# Mutational analysis of an antibody Fv designed against an EthD domain-containing protein

The starting design was a 230-residue antibody Fv that sat against the helices and adjoining loops of its target, an EthD domain-containing protein. No measurements entered this work; all structures and outcomes were predicted.

Target sequence: MSVYIYVSYPRKEGATFNMDYYLTTHMKIVDTHWRPYGMKSWSVVEFPPNDPSGMHVQAIMLWDSVEAFEKAIAANIPEVMEDLQYYSSEPPVRWYGNVAKTSGEGI

Starting design: VH: EVKLVESGGGLVKPGGSLKLSCAASGFTLSDYPMSWVRQTADKRLEWVASIHTNGRTLYSGSVKGRFTISRDIARNILYLQMSSLRSEDTAMYYCARLEDRRTPTAHWGQGTLVTVSS VL: DVVVTQTPLSLPVSLGDQASISCRSSEVHEWLLEFRYREWYLQKPGQSPKLLIYKLSNRAPGVPDRFSGSGSGTDFTLKISRVEAEDLGVYYCFDRFWRSYKFGGGTKLEIK

Co-folded model of the target and the binder:
């Protein structure tokens, strides 16, 4: 069953996040290494400064299954996994949910 | 064979500057994350800085803003530029290729001594 | 920042004894543990540190099987099943997580 995986970076005092690097370089690295494991698509959102979630940046990824994502994590791919600490001062938080229904196509 | 050789240590007064070098052989330096680690007279070890394969850098809080890790890929040399030196920066400075996800090994040089004293 | 506490600071032994050295470090969220490296090093007099154990429990190449690493949660341990003269020196644990890379204070393994 397809899943959405959410990887979110908190907005907090003194935290840093290199958005340009993330969008132009890190996500290309992710595309190269994680698509073979079953990542189908992704979007990156930047939250407004006063968003109640307390989050700054979130990657939203559609995967074939949670097991597929877990295999990608277990592969421990250095190009992906080592890169995170260099663009974000804060470790991300992560969650996921099974896709129960989808609407809208081809945008 | 992997070999790391540090140089450039010496005696310097507080507030001074010094640039350390680490000549690498037996591997291409830019293919691995590289680090500087220091050891004080009481034998404590402290990580100083690292440079990622893509050139991005990390610094310990104790040296951030004062030290710069860099490399010359063509010459296979790692550098540590030290500025605003303090007595607590006195240590043996090691160049290291720490264990990473690629290889189950770690390689350290012999170290170069930096003494910061009036 | 990760805080690492290593005990004991000095460990006098007789040759042939078992030895145990412990480190305690900060908790890390379980899915982030793949970003965490816990290692053990031995430094002999006049030498640079040498890797014994990487990723908590794996022996580096050439390290004798009398060395073993283990741990759970915040604690990790190095054991030497039968101490030999070549094992004497200072042992350091090393905990790398995110932008925090911290060594333990060291344990001097010496003849009593």
């Amino acid at each position: 069953m397809s899943v959405y995986i959410y990887v979110s970076y908190p907005r907090k005092e003194g935290a840093t996040f290199n958005m340009d690097y993330y969008l132009t370089t890190h996500m290309k690295i992710v595309d190269t290494h994680w698509r073979p494991y079953g990542m189908k698509s992704w979007s990156v959102v930047e939250f407004p400064p006063n968003d109640p979630s307390g989050m700054h940046v979130q990657a939203i990824m559609l995967w074939d299954s949670v097991e597929a994502f877990e295999k990608a994590i277990a592969a421990n791919i250095p190009e992906v996994m080592e890169d995170l600490q260099y663009y974000s001062s804060e470790p991300p938080v992560r969650w996921y949910g099974n896709v129960a229904k989808t609407s809208g196509e081809g945008i | 064979e992997v070999k790391l050789v540090e140089s450039g240590g010496g005696l310097v007064k507080p507030g001074g500057s010094l640039k350390l070098s680490c000549a690498a052989s037996g591997f291409t330096l830019s293919d691995y994350p590289m680090s500087w680690v220091r050891q004080t007279a009481d034998k404590r070890l402290e990580w100083v800085a690292s440079i990622h394969t893509n050139g991005r850098t990390l610094y310990s809080g104790s040296v951030k803003g004062r030290f710069t890790i860099s490399r010359d890929i063509a010459r296979n040399i790692l550098y540590l530029q030290m500025s605003s030196l303090r007595s607590e920066d006195t240590a043996m400075y090691y160049c290291a290729r720490l264990e990473d996800r690629r290889t189950p090994t770690a390689h350290w040089g012999q170290g170069t001594l930096v003494t910061v004293s009036s | 920042d990760v805080v690492v506490t290593q005990t004991p600071l000095s460990l006098p032994v007789s040759l042939g004894d078992q030895a145990s050295i412990s480190c305690r470090s900060s908790e890390v969220h379980e899915w982030l543990l793949e970003f965490r490296y816990r290692e053990w090093y031995l430094q002999k007099p006049g030498q640079s540190p040498k890797l014994l154990i990487y990723k908590l429990s794996n022996r580096a190449p050439g390290v004798p099987d009398r060395f073993s690493g283990s741990g759970s949660g915040t604690d990790f341990t190095l054991k030497i099943s039968r101490v030999e003269a070549e094992d004497l020196g200072v042992y350091y644990c090393f905990d790398r997580f995110w932008r925090s890379y911290k060594f333990g204070g060291g344990t001097k393994l010496e003849i009593k």

Residues are numbered sequentially along each chain, not by an antibody scheme. Binder residues carry the prefix VH or VL, and unprefixed residues belong to the target.

In CDR-H2, VH His52, VH Arg56 and VH Leu58 surrounded target Tyr86, while VH Asn54 hydrogen-bonded to Tyr21 and Asp83. CDR-H3 lay over Pro78, with VH Arg101 forming a salt bridge to Glu82. CDR-L1 covered a hydrophobic surface that included Met81, Leu84 and Pro91. In CDR-L3, VL Trp98 and VL Arg99 rested against Gln85 and hydrogen-bonded to the backbone of the following loop.

## Design 1: VH H52S

In predicted binding, the VH H52S variant was improved. The histidine had packed against target Tyr86, and the smaller serine kept that contact. No new interaction appeared, so the gain may have come from relieving crowding beside the tyrosine ring. This variant became the working design.

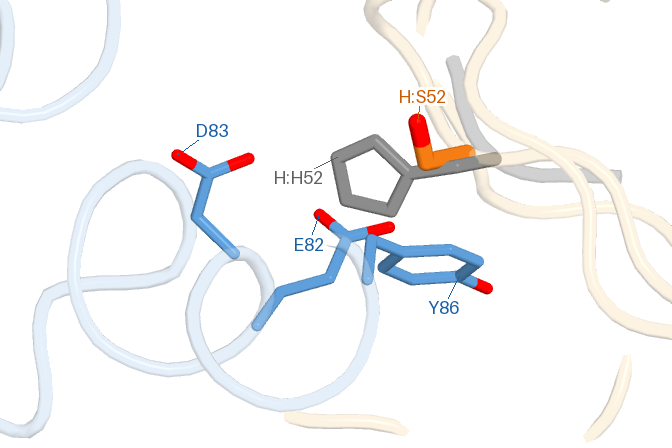
VH H52S, with the old side chain in gray, the new one in orange, and target Glu82, Asp83 and Tyr86 in blue. Only one of the repeated predictions is pictured each time, with dashes for its possible hydrogen bonds; only those that persist from model to model count as bonds in the text.

## Design 2: VH N54H

Computed against the working design, VH N54H was positive for binding. The asparagine had hydrogen-bonded to target Tyr21, whereas the histidine lay against Tyr21, Thr25 and Ile29. Covering successive helical turns with a flat ring was probably worth more than the polar contact it replaced. The mutation was kept.

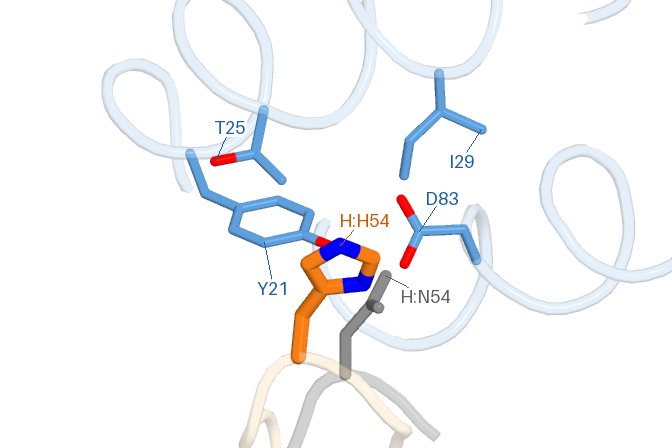
VH N54H with target Tyr21, Thr25, Ile29 and Asp83.

## Design 3: VH L58Y

Binding to the target after VH L58Y was tentatively predicted to be much reduced. The leucine had fitted against target Gln85 and Tyr86, but the tyrosine variant could not be placed reliably on the target, leaving its contacts unknown. A long, rigid ring may have been too large for the site. VH Leu58 was retained.

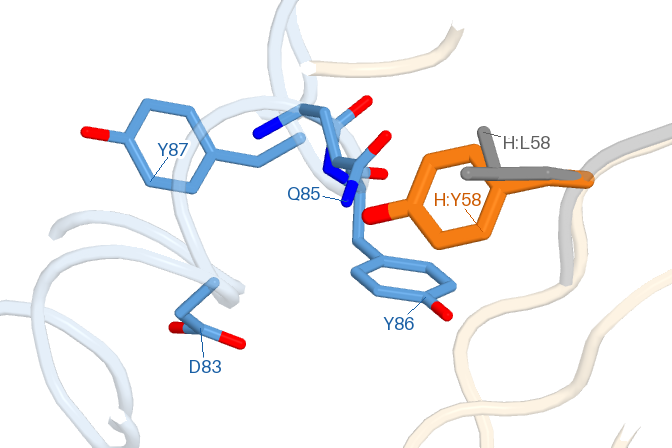
VH L58Y laid onto the earlier design's pose, with target Asp83, Gln85, Tyr86 and Tyr87.

## Design 4: VH S52N

When VH S52N was modeled, the complex with the target was essentially unaffected. The asparagine preserved the serine's contact with target Tyr86 and added hydrogen bonds to Tyr21 and Asp83. Polar groups must shed water to pair at an interface, and that cost may have canceled the benefit. The serine stayed.

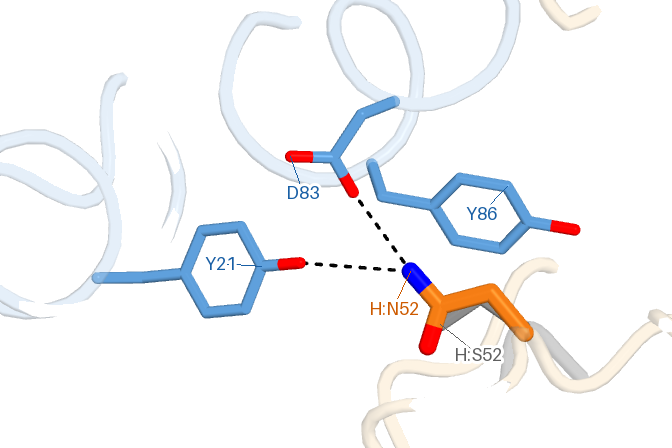
VH S52N with target Tyr21, Asp83 and Tyr86.

## Design 5: VH R56Y

Our calculations indicated that VH R56Y disfavored complex formation. Both side chains touched target Tyr21 and Tyr86, so the contacts did not explain the loss. A stiff aromatic ring may have settled against the two tyrosines less easily than the flexible arginine. The mutation was discarded.

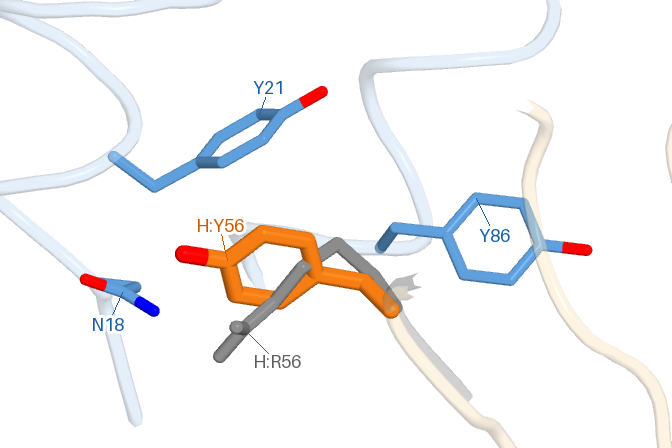
VH R56Y with target Asn18, Tyr21 and Tyr86.

## Design 6: VL Y101D

In predicted binding, the VL Y101D variant was impaired. In the working design, this CDR-L3 tyrosine hydrogen-bonded to target Gln85, whereas the shorter aspartate made no lasting contact. It may also have been repelled by nearby Glu82. A backbone hydrogen bond gained between VL Arg99 and Gln85 did not make up the difference, and the tyrosine was retained.

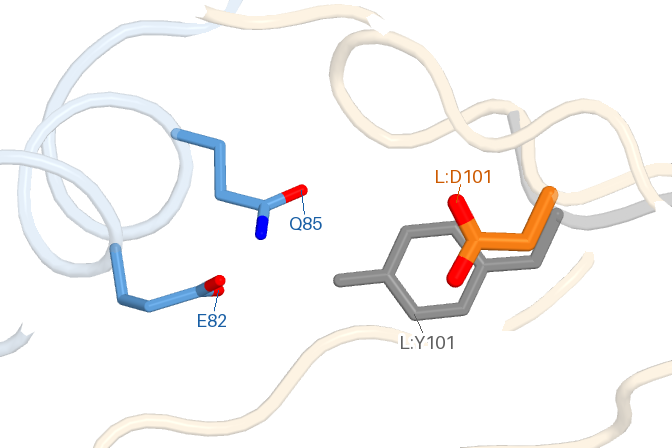
VL Y101D with target Glu82 and Gln85.

## Design 7: VH R56L

Computed against the working design, VH R56L had a positive effect on binding. The leucine maintained the arginine's contacts with target Tyr21 and Tyr86 and also reached Tyr87. Elsewhere, VL Arg99 gained a hydrogen bond to the Tyr86 backbone. A medium-sized, uncharged side chain appeared to suit this aromatic cluster, and the mutation was carried forward.

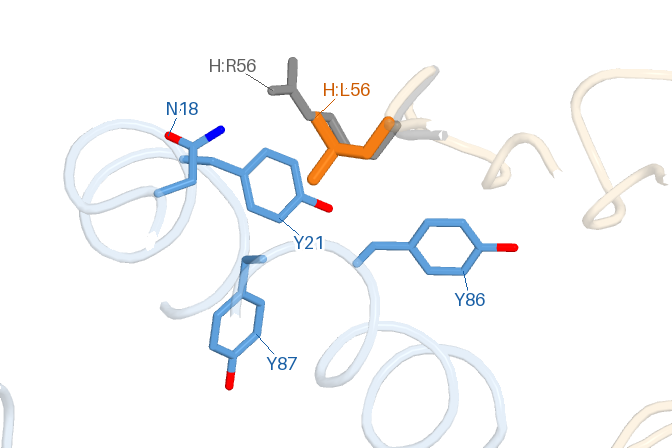
VH R56L with target Asn18, Tyr21, Tyr86 and Tyr87.

## Design 8: VH S52F

After VH S52F, binding to the target fell sharply in a tentative prediction. The serine had sat against target Tyr86, but with phenylalanine no dependable bound arrangement emerged. Since histidine had also fared worse than serine, while asparagine was tolerated, the position probably had little room for a ring. VH Ser52 was retained.

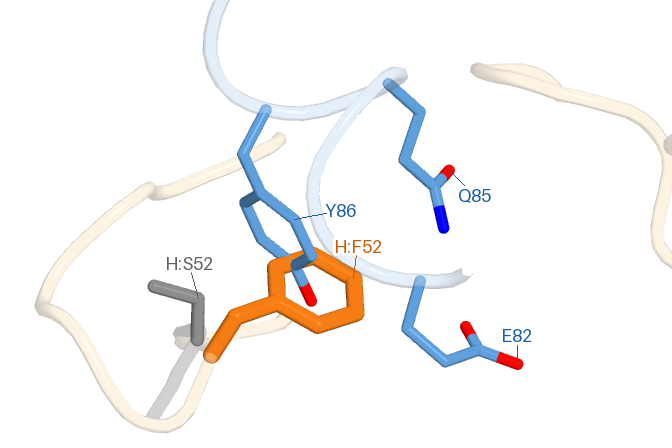
VH S52F laid onto the earlier design's pose, with target Glu82, Gln85 and Tyr86.

## Design 9: VL R99W

When VL R99W was modeled, the complex was strongly destabilized. The arginine had hydrogen-bonded to the target backbone at Gln85, Tyr86 and Ser88 while lying against Gln85 and Ser89. The tryptophan variant had no well-defined position on the target. An indole, with its single donor, presumably could not replace a guanidinium group able to engage several carbonyls. The mutation was rejected.

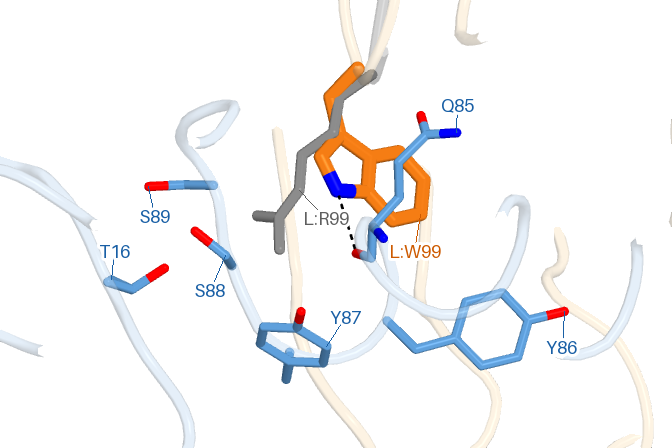
VL R99W with target Thr16 and Gln85 through Ser89.

## Design 10: VH L58Q

Our calculations indicated that VH L58Q strongly disfavored complex formation. The glutamine still touched target Tyr86 but exchanged the leucine's packing against Gln85 for a hydrogen bond. The hydrogen bond from VL Tyr37 to Glu82 was also lost. Together with VH L58Y, this suggested that the site needed leucine's compact, nonpolar shape, and the leucine stayed.

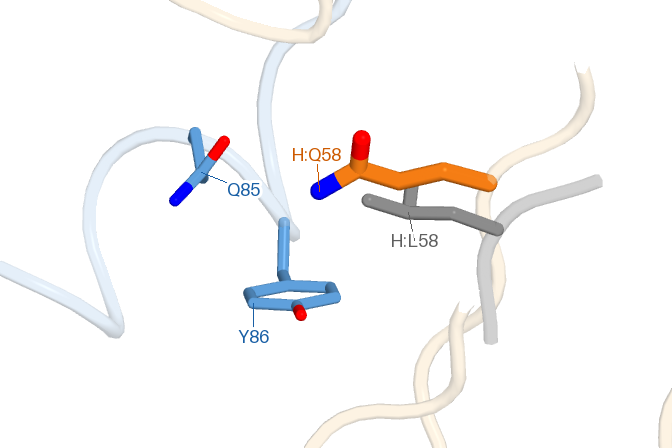
VH L58Q with target Gln85 and Tyr86.

## Design 11: VH L56Q

In predicted binding, the VH L56Q variant was about unchanged. The glutamine lay against target Tyr21 and Tyr86 but lacked the leucine's contact with Tyr87. Moderate size and absence of charge therefore seemed to matter more here than hydrophobicity or reaching Tyr87. The working design kept the leucine.

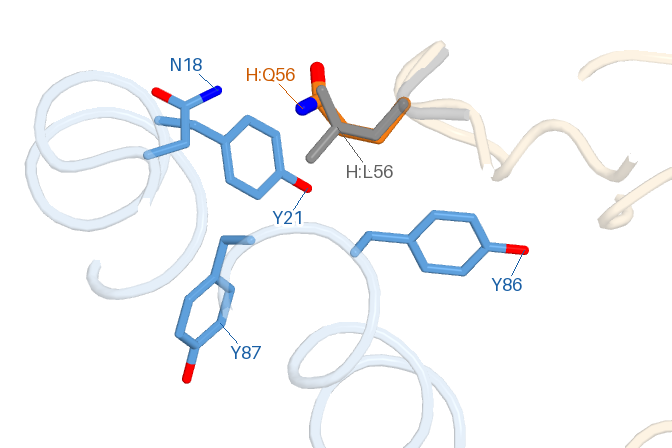
VH L56Q with target Asn18, Tyr21, Tyr86 and Tyr87.

## Design 12: VL R99N

Computed against the working design, VL R99N was strongly negative for binding. The placement of the variant was too uncertain to assign contacts. Asparagine can donate hydrogen bonds, but it was probably too short to span the target backbone at Gln85, Tyr86 and Ser88 as the arginine had. The mutation was discarded.

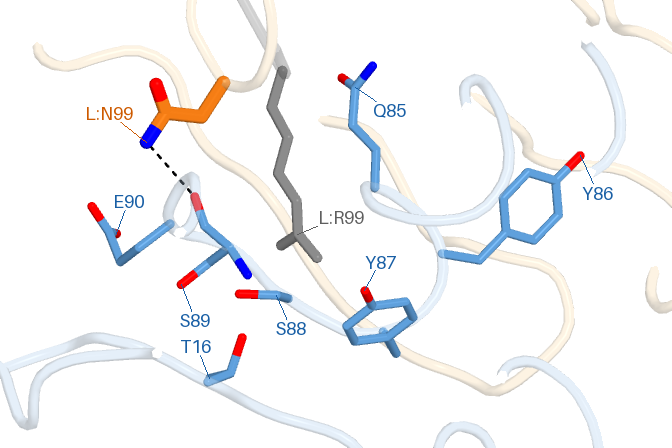
VL R99N with target Thr16 and Gln85 through Glu90.

## Design 13: VH T57F

Binding to the target after VH T57F was tentatively predicted to be reduced. Threonine and phenylalanine both only grazed target Tyr86, so the contacts offered no explanation. An indirect effect on the shape of CDR-H2 was possible, because the position lay between the interface residues VH Leu56 and VH Leu58. The threonine was retained.

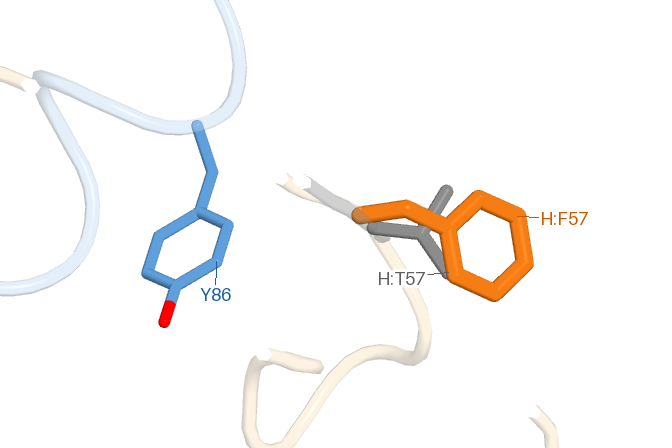
VH T57F with target Tyr86.

## Design 14: VH R101G

When VH R101G was modeled, the complex was stabilized. The arginine had hydrogen-bonded to target Asn76, packed against Asn76, Pro78 and Met81, and formed a salt bridge with Glu82. The glycine merely brushed Pro78. However, VL Arg96 now paired with Glu82 and VL Phe35 reached Pro92, although VL Arg99 lost its hydrogen bond to the Tyr86 backbone.

Removing the long CDR-H3 side chain may have let VL settle more favorably while still supplying a partner for the acidic Glu82. The mutation was kept.

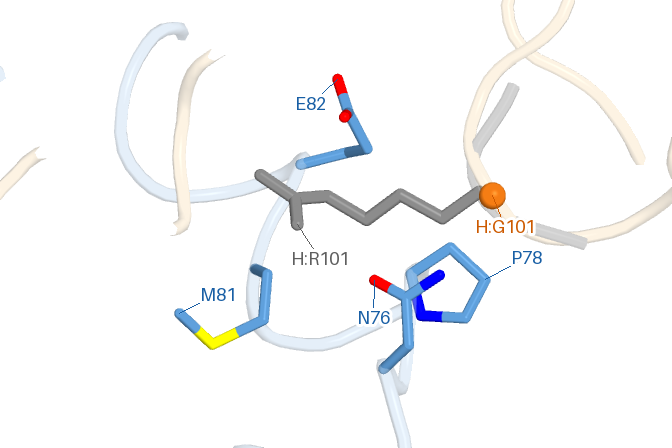
VH R101G with target Asn76, Pro78, Met81 and Glu82.

## Design 15: VL R99T

Our calculations indicated that VL R99T strongly disfavored complex formation. The threonine still touched target Gln85, but the arginine's hydrogen bonds to the Gln85 and Ser88 backbone were gone, as was its contact with Ser89. Like the tryptophan and asparagine variants, this pointed to a need for both reach and multiple donors. The arginine was retained.

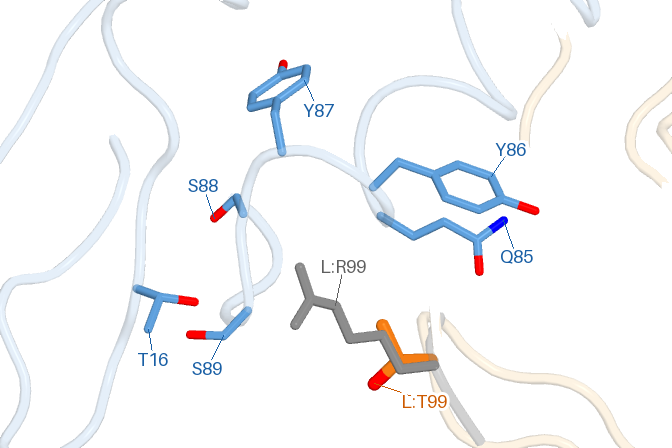
VL R99T with target Thr16 and Gln85 through Ser89.

## The final design and the target's preferences

The best design combined VH H52S, VH N54H, VH R56L and VH R101G. It was predicted to bind far better than the starting design, and its interface was modeled with confidence.

Final design: VH: EVKLVESGGGLVKPGGSLKLSCAASGFTLSDYPMSWVRQTADKRLEWVASISTHGLTLYSGSVKGRFTISRDIARNILYLQMSSLRSEDTAMYYCARLEDGRTPTAHWGQGTLVTVSS VL: DVVVTQTPLSLPVSLGDQASISCRSSEVHEWLLEFRYREWYLQKPGQSPKLLIYKLSNRAPGVPDRFSGSGSGTDFTLKISRVEAEDLGVYYCFDRFWRSYKFGGGTKLEIK

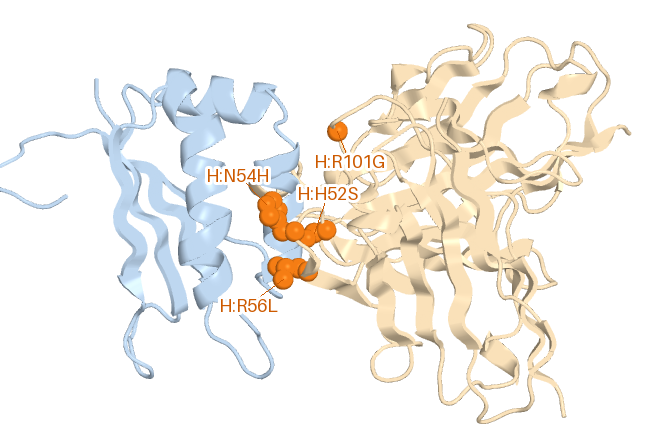
The final complex, with the target in pale blue, the binder in pale orange, and side chains that differ from the start as orange spheres.

The predictions favored a binder centered on target Gln85, Tyr86 and the following loop. They called for arginine at VL 99 to engage the backbone, leucine at VH 58 to pack against Gln85 and Tyr86, and tyrosine rather than aspartate at VL 101 to reach Gln85. VL Trp98 and VL Phe35 covered the surface around Leu84 and Pro92, and VL Glu34 and VL Arg96 formed salt bridges with Arg94 and Glu82, respectively, although none of these four was tested by mutation.

Around this core, the predictions preferred a small polar residue at VH 52, histidine against the helix at VH 54, and a medium-sized, uncharged side chain at VH 56. Glycine was favored over arginine at VH 101, with VL supplying the partner for Glu82. They disfavored aromatic rings at VH 52, VH 56, VH 57 and VH 58, glutamine at VH 58, and every replacement tried for VL Arg99. Across these designs, the fit of a side chain appeared to be a better guide to predicted binding than the addition of hydrogen bonds.